Mutating an antibody Fv against a putative quinol monooxygenase

The surface this antibody covers is largely helical, with an adjoining loop, and mixes charged side chains with aliphatic and aromatic ones. It belongs to a putative quinol monooxygenase from Marinomonas. Nothing here has been assayed: all structures and effects on binding are a model's predictions.

Target: MFAAKEVFKERDIEIGSGSDGTASAGLPSQFDKGYFITAELRITDPNRVEETKARFKELCAITREEAGCTLFELHEFEEEPTKLMLWERFDSEEAFHFHHNAPYTIALKDKGLTEIVSIHQSDMV

Starting Fv: VH: DVKLVESGGGLVKLGGSLKLSCAASGFKISSYWMSWVRQTPEKRLELVAVIYSNRGKTYYPDTVKGRFTISRDNAQNTLYLQMSSLKSEDTALYYCARDVYGPYGFMDYWGQGTTLTVSS VL: DVVMTQTPLSLPVSLGDQASISCRSSQSLDEDSLLNYLHWYLQKPGQSPKLLIYKISDRASGVPDRFSGSGSGTDFTLKISRVEAEDLGVYFCSQLVNFTATFGGGTKLEIK

Folding the sequences together gives this model.
Amino acid sequence: MFAAKEVFKERDIEIGSGSDGTASAGLPSQFDKGYFITAELRITDPNRVEETKARFKELCAITREEAGCTLFELHEFEEEPTKLMLWERFDSEEAFHFHHNAPYTIALKDKGLTEIVSIHQSDMV
Amino acid sequence: DVKLVESGGGLVKLGGSLKLSCAASGFKISSYWMSWVRQTPEKRLELVAVIYSNRGKTYYPDTVKGRFTISRDNAQNTLYLQMSSLKSEDTALYYCARDVYGPYGFMDYWGQGTTLTVSS
Amino acid sequence: DVVMTQTPLSLPVSLGDQASISCRSSQSLDEDSLLNYLHWYLQKPGQSPKLLIYKISDRASGVPDRFSGSGSGTDFTLKISRVEAEDLGVYFCSQLVNFTATFGGGTKLEIK
């Protein structure tokens, strides 16, 4: 399992140019290698499930507009109302750090609405 | 050093067209949201165009939609504003600005501006 | 559409005075939202606007600590604890919601 602490190192990065304004592809050609994150989250307060989902929906909407982000999806589980799964792809580790240094990402983290049950960095085969 | 330099302003007749340029240095224009903001003779600031970092998506307020087109040339690191069907209310000082985190909404660097005057 | 109303329109001061500039938004900032933030810009005479304060209270790089921002809901304030000559100019508040930037009408800080 990749150690989560290594992926949260603070540094400034520029967003990669994997898809500039001259390329129209909405998806990577062949789903090329990238920086994939899969995270299981637990909502810390069962009375704040709808609030927590609303804040993460805001984060997802913002994050999808980052140049280096190609996937950022929050999934819920029907029989487990406090369980969330977050699916992410960034073009590079630098793009991942751009997202995690963003003021809106830090603002969400500071609300303390979830805890990480597991987090995995992976790549395509 | 981040730097933005606008050019191409001038005097244009009602209904005319003009293209503004903004040469950027110190950063890659393709990595940022970029905006055109104008300052009217009354000193009011108005957003007129945004080009998003993600896939070149654009936004225009209703006052200019259909008349103005924002674009960029990533190889030349240059932002453009093509203006057409110009009206007297388009007279303004036009700034190019860098918008770091888009929806978060602050413009951390502005150019010096280029003036458009629309004559009747 | 968000309307930003600044008061006063003109604020005459002596050097060394405290100054206070207000910005009122027609739409309440949801303190729980990640998206609705208020920023301040300073336009010195003959210059372009420059970012002064972002996210209500965070100073931009190189901005001295005599500048402070505060507020919530619809009411926001920029304070200058001791006005210096380099602080003179027009102050604009700004809010960006759904990719639409709206600016206040400006407050001119000038010598009495």
């Amino acid at each position: 399992m990749f150690a989560a602490k290594e992926v949260f190192k603070e540094r400034d990065i520029e967003i990669g140019s994997g898809s500039d304004g001259t390329a129209s592809a909405g998806l990577p050609s062949q789903f090329d290698k990238g920086y994939f994150i899969t995270a299981e989250l637990r909502i810390t307060d069962p009375n704040r499930v709808e609030e927590t989902k609303a804040r993460f929906k805001e984060l997802c909407a913002i994050t999808r507009e980052e140049a280096g982000c190609t996937l950022f999806e929050l999934h819920e589980f029907e029989e487990e109302p406090t369980k969330l799964m977050l699916w992410e792809r960034f073009d590079s580790e630098e793009a991942f750090h751009f997202h995690h240094n963003a003021p809106y990402t830090i603002a969400l983290k500071d609300k303390g609405l979830t805890e990480i049950v597991s987090i995995h960095q992976s790549d395509m085969v | 050093d981040v730097k933005l330099v606008e050019s191409g302003g001038g005097l244009v007749k009602l209904g005319g067209s003009l293209k503004l340029s903004c040469a950027a240095s110190g950063f890659k224009i393709s990595s940022y949201w970029m905006s055109w903001v104008r300052q009217t003779p009354e000193k009011r600031l108005e957003l007129v165009a945004v080009i998003y970092s993600n896939r070149g998506k654009t936004y225009y307020p209703d006052t200019v939609k259909g008349r103005f087109t924002i674009s960029r040339d990533n190889a030349q690191n240059t932002l453009y504003l093509q203006m057409s069907s110009l009206k007297s209310e388009d007279t303004a000082l036009y700034y190019c600005a860098r918008d770091v985190y888009g929806p978060y909404g602050f413009m951390d660097y502005w150019g010096q501006g280029t003036t458009l005057t629309v004559s009747s | 559409d968000v309307v930003m109303t600044q008061t006063p329109l003109s604020l005459p001061v002596s050097l060394g005075d405290q100054a206070s500039i207000s910005c009122r938004s027609s739409q309440s900032l949801d303190e729980d939202s990640l998206l609705n933030y208020l920023h301040w810009y300073l336009q010195k005479p003959g210059q372009s606007p420059k970012l002064l304060i972002y996210k209500i209270s965070d100073r931009a790089s190189g901005v001295p600590d005599r500048f402070s921002g505060s507020g919530s809901g619809t009411d926001f304030t920029l304070k200058i604890s001791r006005v210096e000559a380099e602080d003179l100019g027009v102050y604009f508040c700004s809010q960006l919601v759904n990719f639409t930037a709206t600016f206040g009408g400006g407050t001119k800080l000038e010598i009495k």

Residues are numbered sequentially along each chain, not by an antibody scheme. Each mutant is made from and compared with the baseline, the best design so far.

1. Heavy-chain S31P with S53L is predicted to be deleterious. In the baseline, heavy-chain Ser31 grazes target Ile15, and Ser53 rests against target Ala67. Proline restricts the backbone and leucine needs more room than serine, so either might disturb its loop, but the mutant cannot be placed reliably enough to tell.

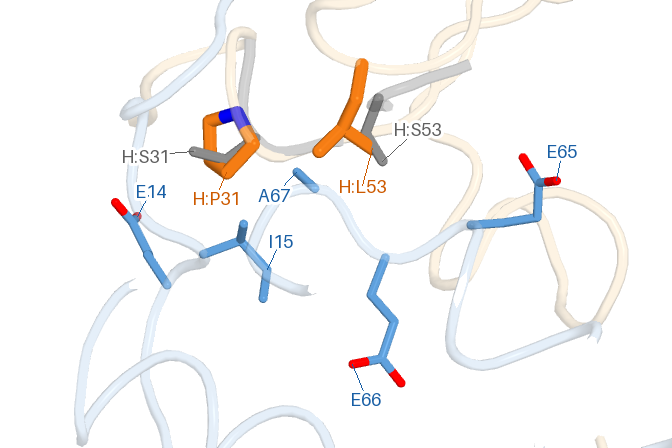
Heavy-chain S31P and S53L near target Ile15 and Ala67, with old side chains in gray, new ones in orange and target residues in blue. Dashes in these pictures mark polar contacts in a single prediction; the discussion ignores those that don't recur across predictions.

2. Heavy-chain Y101P with light-chain S33D scores below the baseline. Heavy-chain Tyr101 lies against target Phe98, Ala102, Pro103 and Tyr104, while light-chain Ser33 hydrogen-bonds to target Glu58. The mutant's position is uncertain, but proline offers no aromatic face, and aspartate would plausibly repel the glutamate.

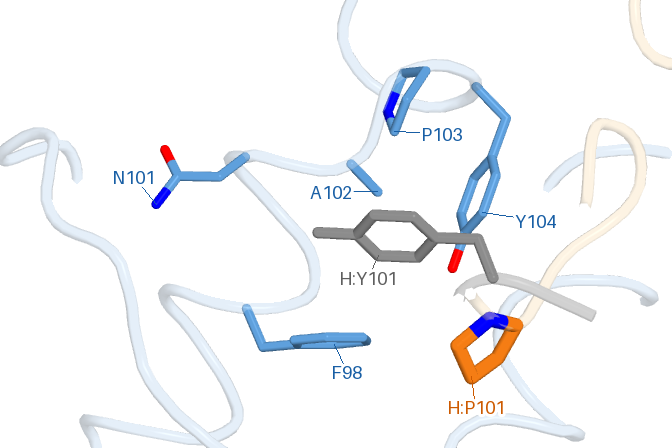
Heavy-chain Y101P with target Phe98, Ala102, Pro103 and Tyr104.

3. Light-chain S33Y with L34W is less likely to bind, by the model. Light-chain Leu34 nestles among target Glu58, Leu59, Tyr104, Ala107 and Leu108, and its backbone joins Ser33 in hydrogen-bonding to Glu58. No dependable arrangement emerges for the mutant; adjacent aromatic rings may be too bulky here.

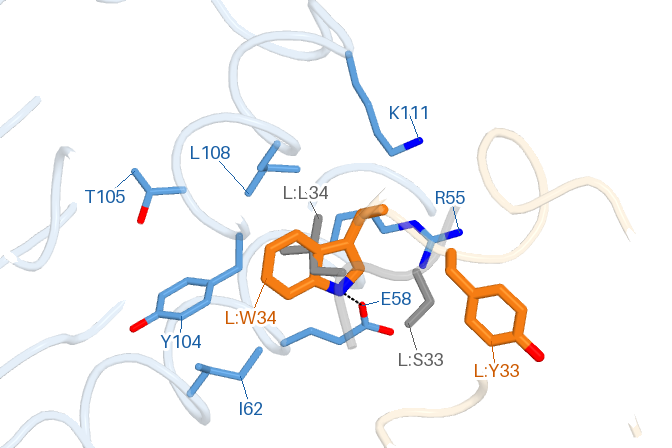
Light-chain S33Y and L34W with target Glu58, Tyr104 and Leu108.

4. Heavy-chain R55G with K57L is predicted to destabilize the complex. Heavy-chain Arg55 only skims the target, whereas Lys57 forms a salt bridge with target Glu65. Removing both positive charges may weaken attraction to this acidic spot, although the new contacts are unresolved.

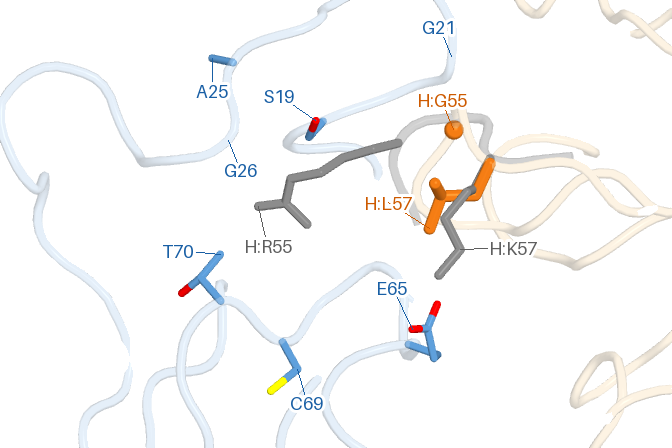
Heavy-chain R55G and K57L near target Glu65, Cys69 and Thr70.

5. Heavy-chain F27L, W33Y and Y104F together are predicted to stabilize the complex. The Fv shifts, and heavy-chain Tyr33 hydrogen-bonds to the backbone of target Glu65, a residue the tryptophan had leaned on. Heavy-chain Phe104 keeps the contact with target Tyr104 and also reaches Ile62 and Glu65, while heavy-chain Leu27 gives up a faint contact with target Glu14. The new bond or the broader packing could explain the gain. All three mutations enter the baseline.

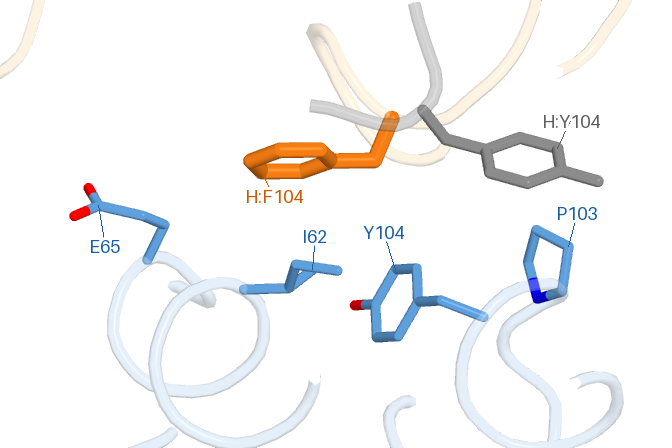
Heavy-chain Y104F with target Ile62, Glu65 and Tyr104.

6. Combining heavy-chain S53N and F104Y with light-chain E31D gives a mutant that scores below the baseline, with no trustworthy placement. A hydroxyl returns to the ring that meets target Ile62, Glu65 and Tyr104, where it may be awkward to bury. However, heavy-chain Ser53 near target Ala67 also changes, as does light-chain Glu31, whose backbone bonds to target Lys111, so the hydroxyl's effect is not isolated.

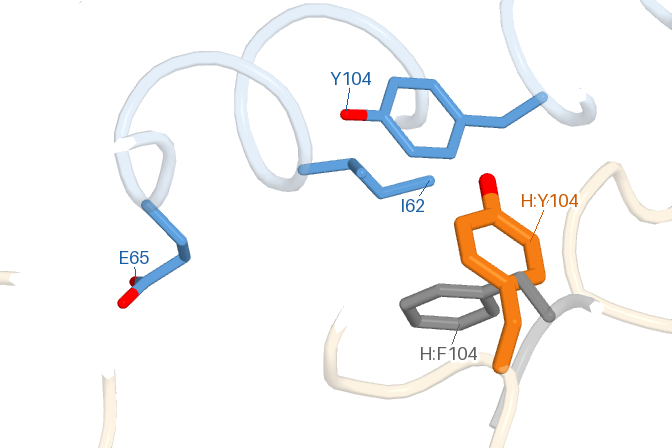
Heavy-chain F104Y with target Ile62, Glu65 and Tyr104.

7. Light-chain D32G, L34S and Y37D are predicted to be strongly deleterious. In the baseline, light-chain Asp32 makes backbone hydrogen bonds with target Arg55 and Lys111, Leu34 sits among target Leu59, Ala107 and Leu108, and Tyr37 touches target Pro103. The mutant's contacts are unclear, but it probably sacrifices nonpolar packing, and glycine may loosen the loop.

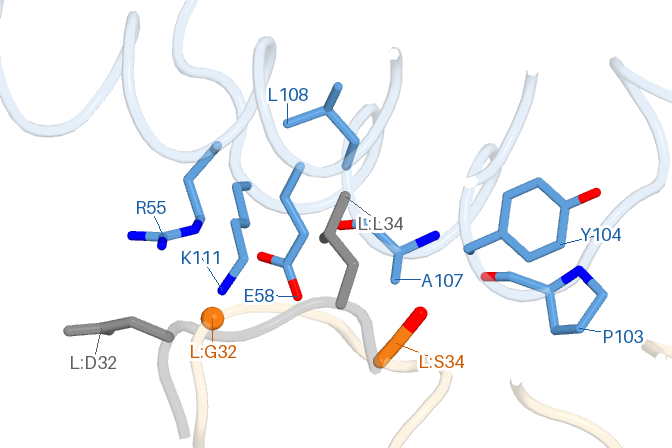
Light-chain D32G and L34S with target Arg55, Ala107, Leu108 and Lys111.

8. With heavy-chain K57A and Y101E, the Fv is far less likely to bind, by the model, and finds no clear orientation. Alanine cannot reproduce the salt bridge to target Glu65. Glutamate replaces a tyrosine that covers target Phe98, Ala102, Pro103 and Tyr104 and hydrogen-bonds to the backbone there. Burying a charge on that nonpolar patch is probably costly.

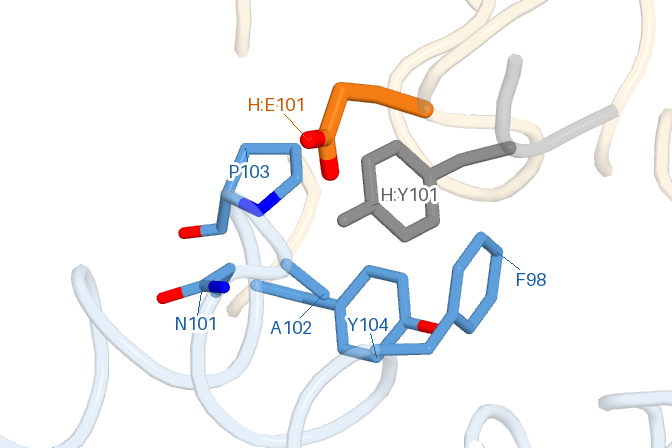
Heavy-chain Y101E with target Phe98, Ala102, Pro103 and Tyr104.

9. The model predicts that heavy-chain Y52T, S53T and F104W destabilize the complex. Heavy-chain Tyr52 and Ser53 only brush target Glu65 and Ala67, while Phe104 fits against target Ile62, Glu65 and Tyr104. Tryptophan might crowd that space, or the branched threonines might reshape CDR-H2; the geometry is too uncertain to decide.

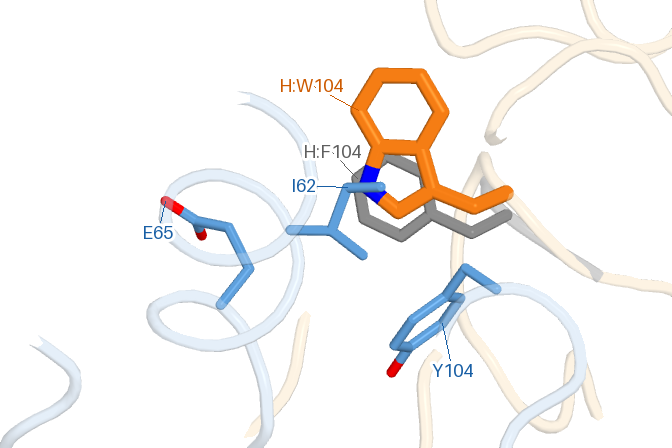
Heavy-chain F104W with target Ile62, Glu65 and Tyr104.

10. Heavy-chain S53G with light-chain D32N and L35F scores far below the baseline. Neutralizing light-chain Asp32 could ease repulsion from target Glu51, but also removes a charge near target Arg55 and Lys111. Phenylalanine enlarges the light-chain side chain resting on target Ile62, and glycine adds heavy-chain flexibility near target Ala67. Without a reliable structure, the cause stays open.

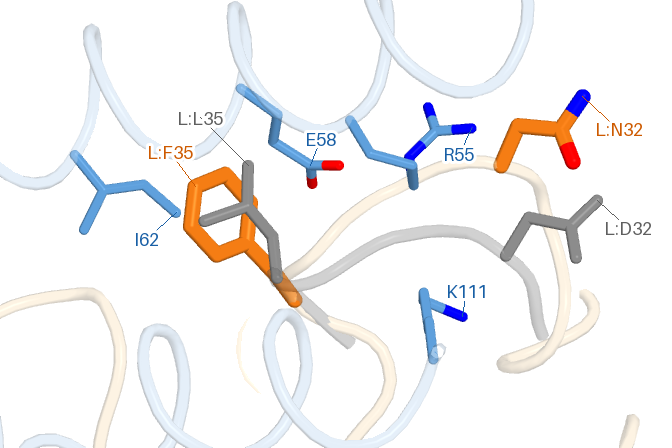
Light-chain D32N and L35F with target Arg55, Ile62 and Lys111.

11. Heavy-chain Y33G with Y101I is predicted to destabilize the complex severely. Both tyrosines hydrogen-bond to the target backbone, Tyr33 at Glu65 and Tyr101 at Phe98 and Ala102. The mutant has no settled placement, but neither replacement offers a ring or a polar side chain, suggesting lost packing and hydrogen bonding.

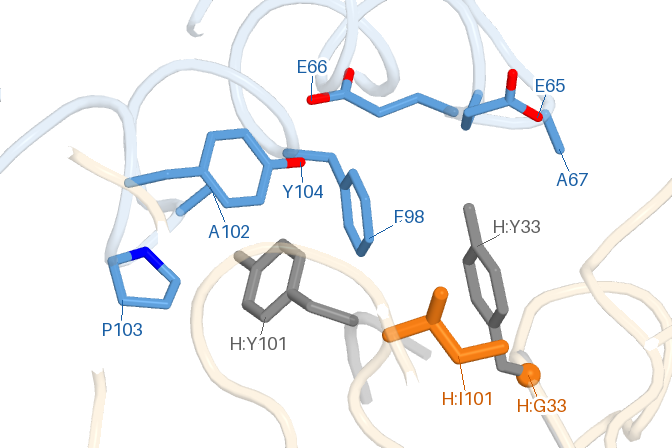
Heavy-chain Y33G and Y101I with target Glu65, Phe98 and Tyr104.

12. Heavy-chain P103L with F104M is predicted to be beneficial. Heavy-chain Leu103 reaches target Tyr104, where proline had no lasting contact, while Met104 gives up the phenylalanine's contacts. Heavy-chain Phe106 now meets target Pro103 and heavy-chain Ser53 settles against target Ala67, though heavy-chain Tyr101 loses its bond to target Ala102. Replacing proline may let CDR-H3 redistribute its nonpolar packing. Both mutations are carried forward.

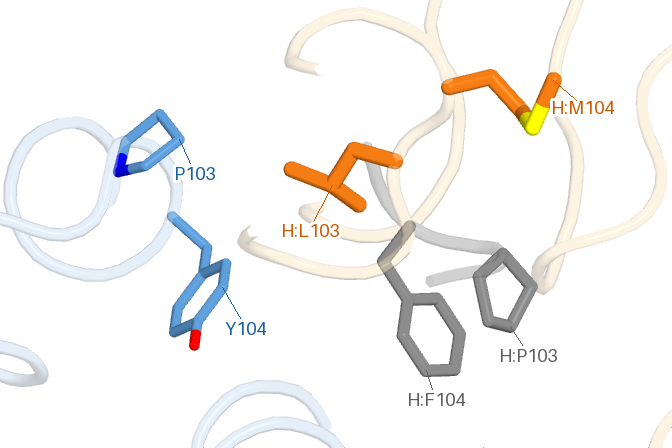
Heavy-chain P103L and F104M with target Pro103 and Tyr104.

13. Heavy-chain Y33W with Y52G is more likely to bind, by the model. Heavy-chain Tyr33 had by now only slight contact with target Ile62 and Glu65. The restored tryptophan presses on Glu65, taking over from heavy-chain Tyr52, so glycine may be making room for it. As the Fv shifts, heavy-chain Arg55 gains a backbone hydrogen bond with target Glu65 and lies against target Arg64 despite their like charges. Heavy-chain Ser53 leaves target Ala67, and the salt bridge from heavy-chain Lys57 disappears, so it seems dispensable in this arrangement. This mutant becomes the baseline.

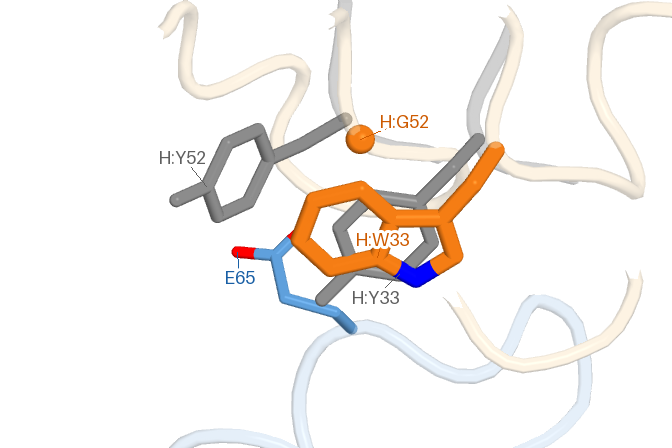
Heavy-chain Y33W and Y52G with target Glu65.

14. Heavy-chain V100L with Y101G scores far below the baseline. Heavy-chain Val100 touches target Phe98, and Tyr101 now spans target Phe8, Phe98, Ala102, Pro103 and Tyr104. The mutant's contacts cannot be assigned with confidence, but leucine's extra carbon is unlikely to replace a whole aromatic ring.

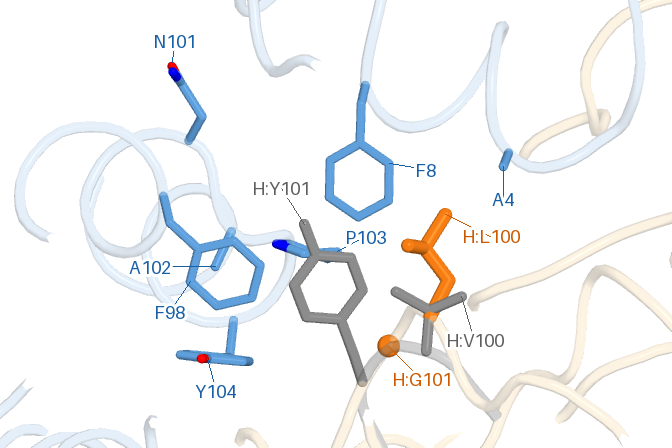
Heavy-chain V100L and Y101G with target Phe8, Phe98 and Tyr104.

15. Heavy-chain R55D with light-chain S61L is predicted to be strongly deleterious. Aspartate might seem a better partner for target Arg64, yet it loses the arginine's contacts with Arg64 and Glu65, perhaps because it is short and shares Glu65's charge. The Fv moves: heavy-chain Asn54 loses its bond to the target Cys69 backbone, while heavy-chain Ser53 regains target Ala67. Light-chain Leu61 meets target Glu14, Ile15 and Ser17, where serine touched Val7. These new contacts apparently do not compensate.

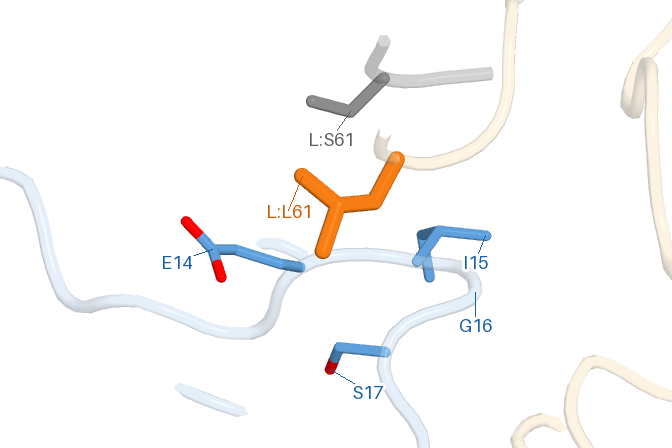
Light-chain S61L with target Glu14, Ile15 and Ser17.

16. By the model, heavy-chain S53D with light-chain L34W is far less likely to bind, and its placement is doubtful. Heavy-chain Ser53 hydrogen-bonds to the backbone of target Glu65, where aspartate could meet repulsion. As in mutant 3, tryptophan may overfill the space light-chain Leu34 occupies beside target Leu59, Ala107 and Leu108.

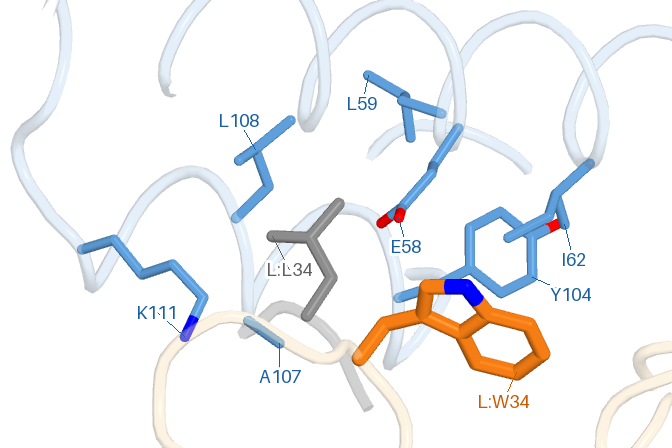
Light-chain L34W with target Glu58, Leu59, Ala107 and Leu108.

17. Heavy-chain Y101F with light-chain E31R and L34F is predicted to destabilize the complex greatly. Heavy-chain Phe101 retains only target Pro103, losing the tyrosine's wider packing and its bond to the target Phe98 backbone. Light-chain Phe34 adds target Ile62 and Tyr104 but loses the backbone bond to Glu58, and light-chain Arg31 loses a faint contact with target Lys111. The shifted Fv gains some contacts elsewhere, but heavy-chain Val100 and Phe106 lose their packing. The missing hydroxyl or the bulkier light-chain residue may have displaced CDR-H3.

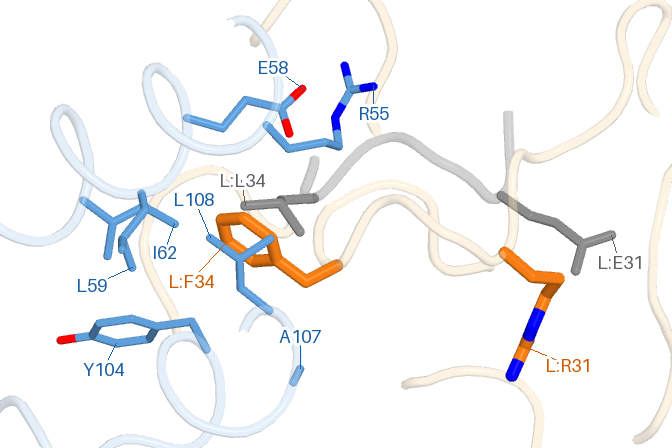
Light-chain E31R and L34F with target Glu58, Leu59, Ile62 and Tyr104.

The best design is mutant 13, which differs from the start by heavy-chain F27L, Y52G, P103L and Y104M. It is predicted to be far more likely to bind than the starting Fv, with moderate confidence in its interface.

Final Fv: VH: DVKLVESGGGLVKLGGSLKLSCAASGLKISSYWMSWVRQTPEKRLELVAVIGSNRGKTYYPDTVKGRFTISRDNAQNTLYLQMSSLKSEDTALYYCARDVYGLMGFMDYWGQGTTLTVSS VL: DVVMTQTPLSLPVSLGDQASISCRSSQSLDEDSLLNYLHWYLQKPGQSPKLLIYKISDRASGVPDRFSGSGSGTDFTLKISRVEAEDLGVYFCSQLVNFTATFGGGTKLEIK

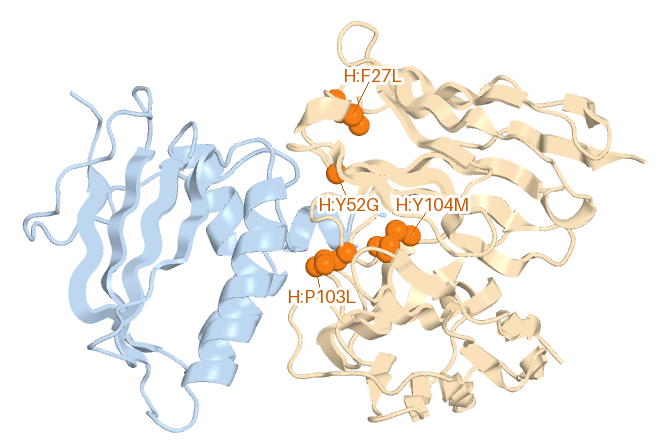
The final complex, with the target in pale blue, the Fv in pale orange and side chains differing from the start as orange spheres.

What does this target want? Since no mutation was tried alone, each preference is an inference. The predictions favor tyrosine at heavy-chain 101, covering target Phe8, Phe98, Ala102, Pro103 and Tyr104 and bonding to the Phe98 backbone. They favor nonpolar support around it: heavy-chain Val100 on target Phe98, Leu103 on target Ile62 and Tyr104, and Phe106 on target Phe8 and Pro103.

At target Glu65, they favor heavy-chain Trp33 paired with Gly52, with Ser53, Asn54 and Arg55 making hydrogen bonds that involve the backbone and Lys57 packing alongside. In the light chain, they favor Asp32 near target Arg55 and Lys111, the small hydroxyl of Ser33 at target Glu58, the medium aliphatic Leu34 among target Leu59, Ala107 and Leu108, and Leu35 on target Ile62.

The predictions argue against replacing heavy-chain Tyr101 or Ser53, making light-chain Leu34 aromatic or small and polar, and adding acidic side chains beside target Glu58 or Glu65.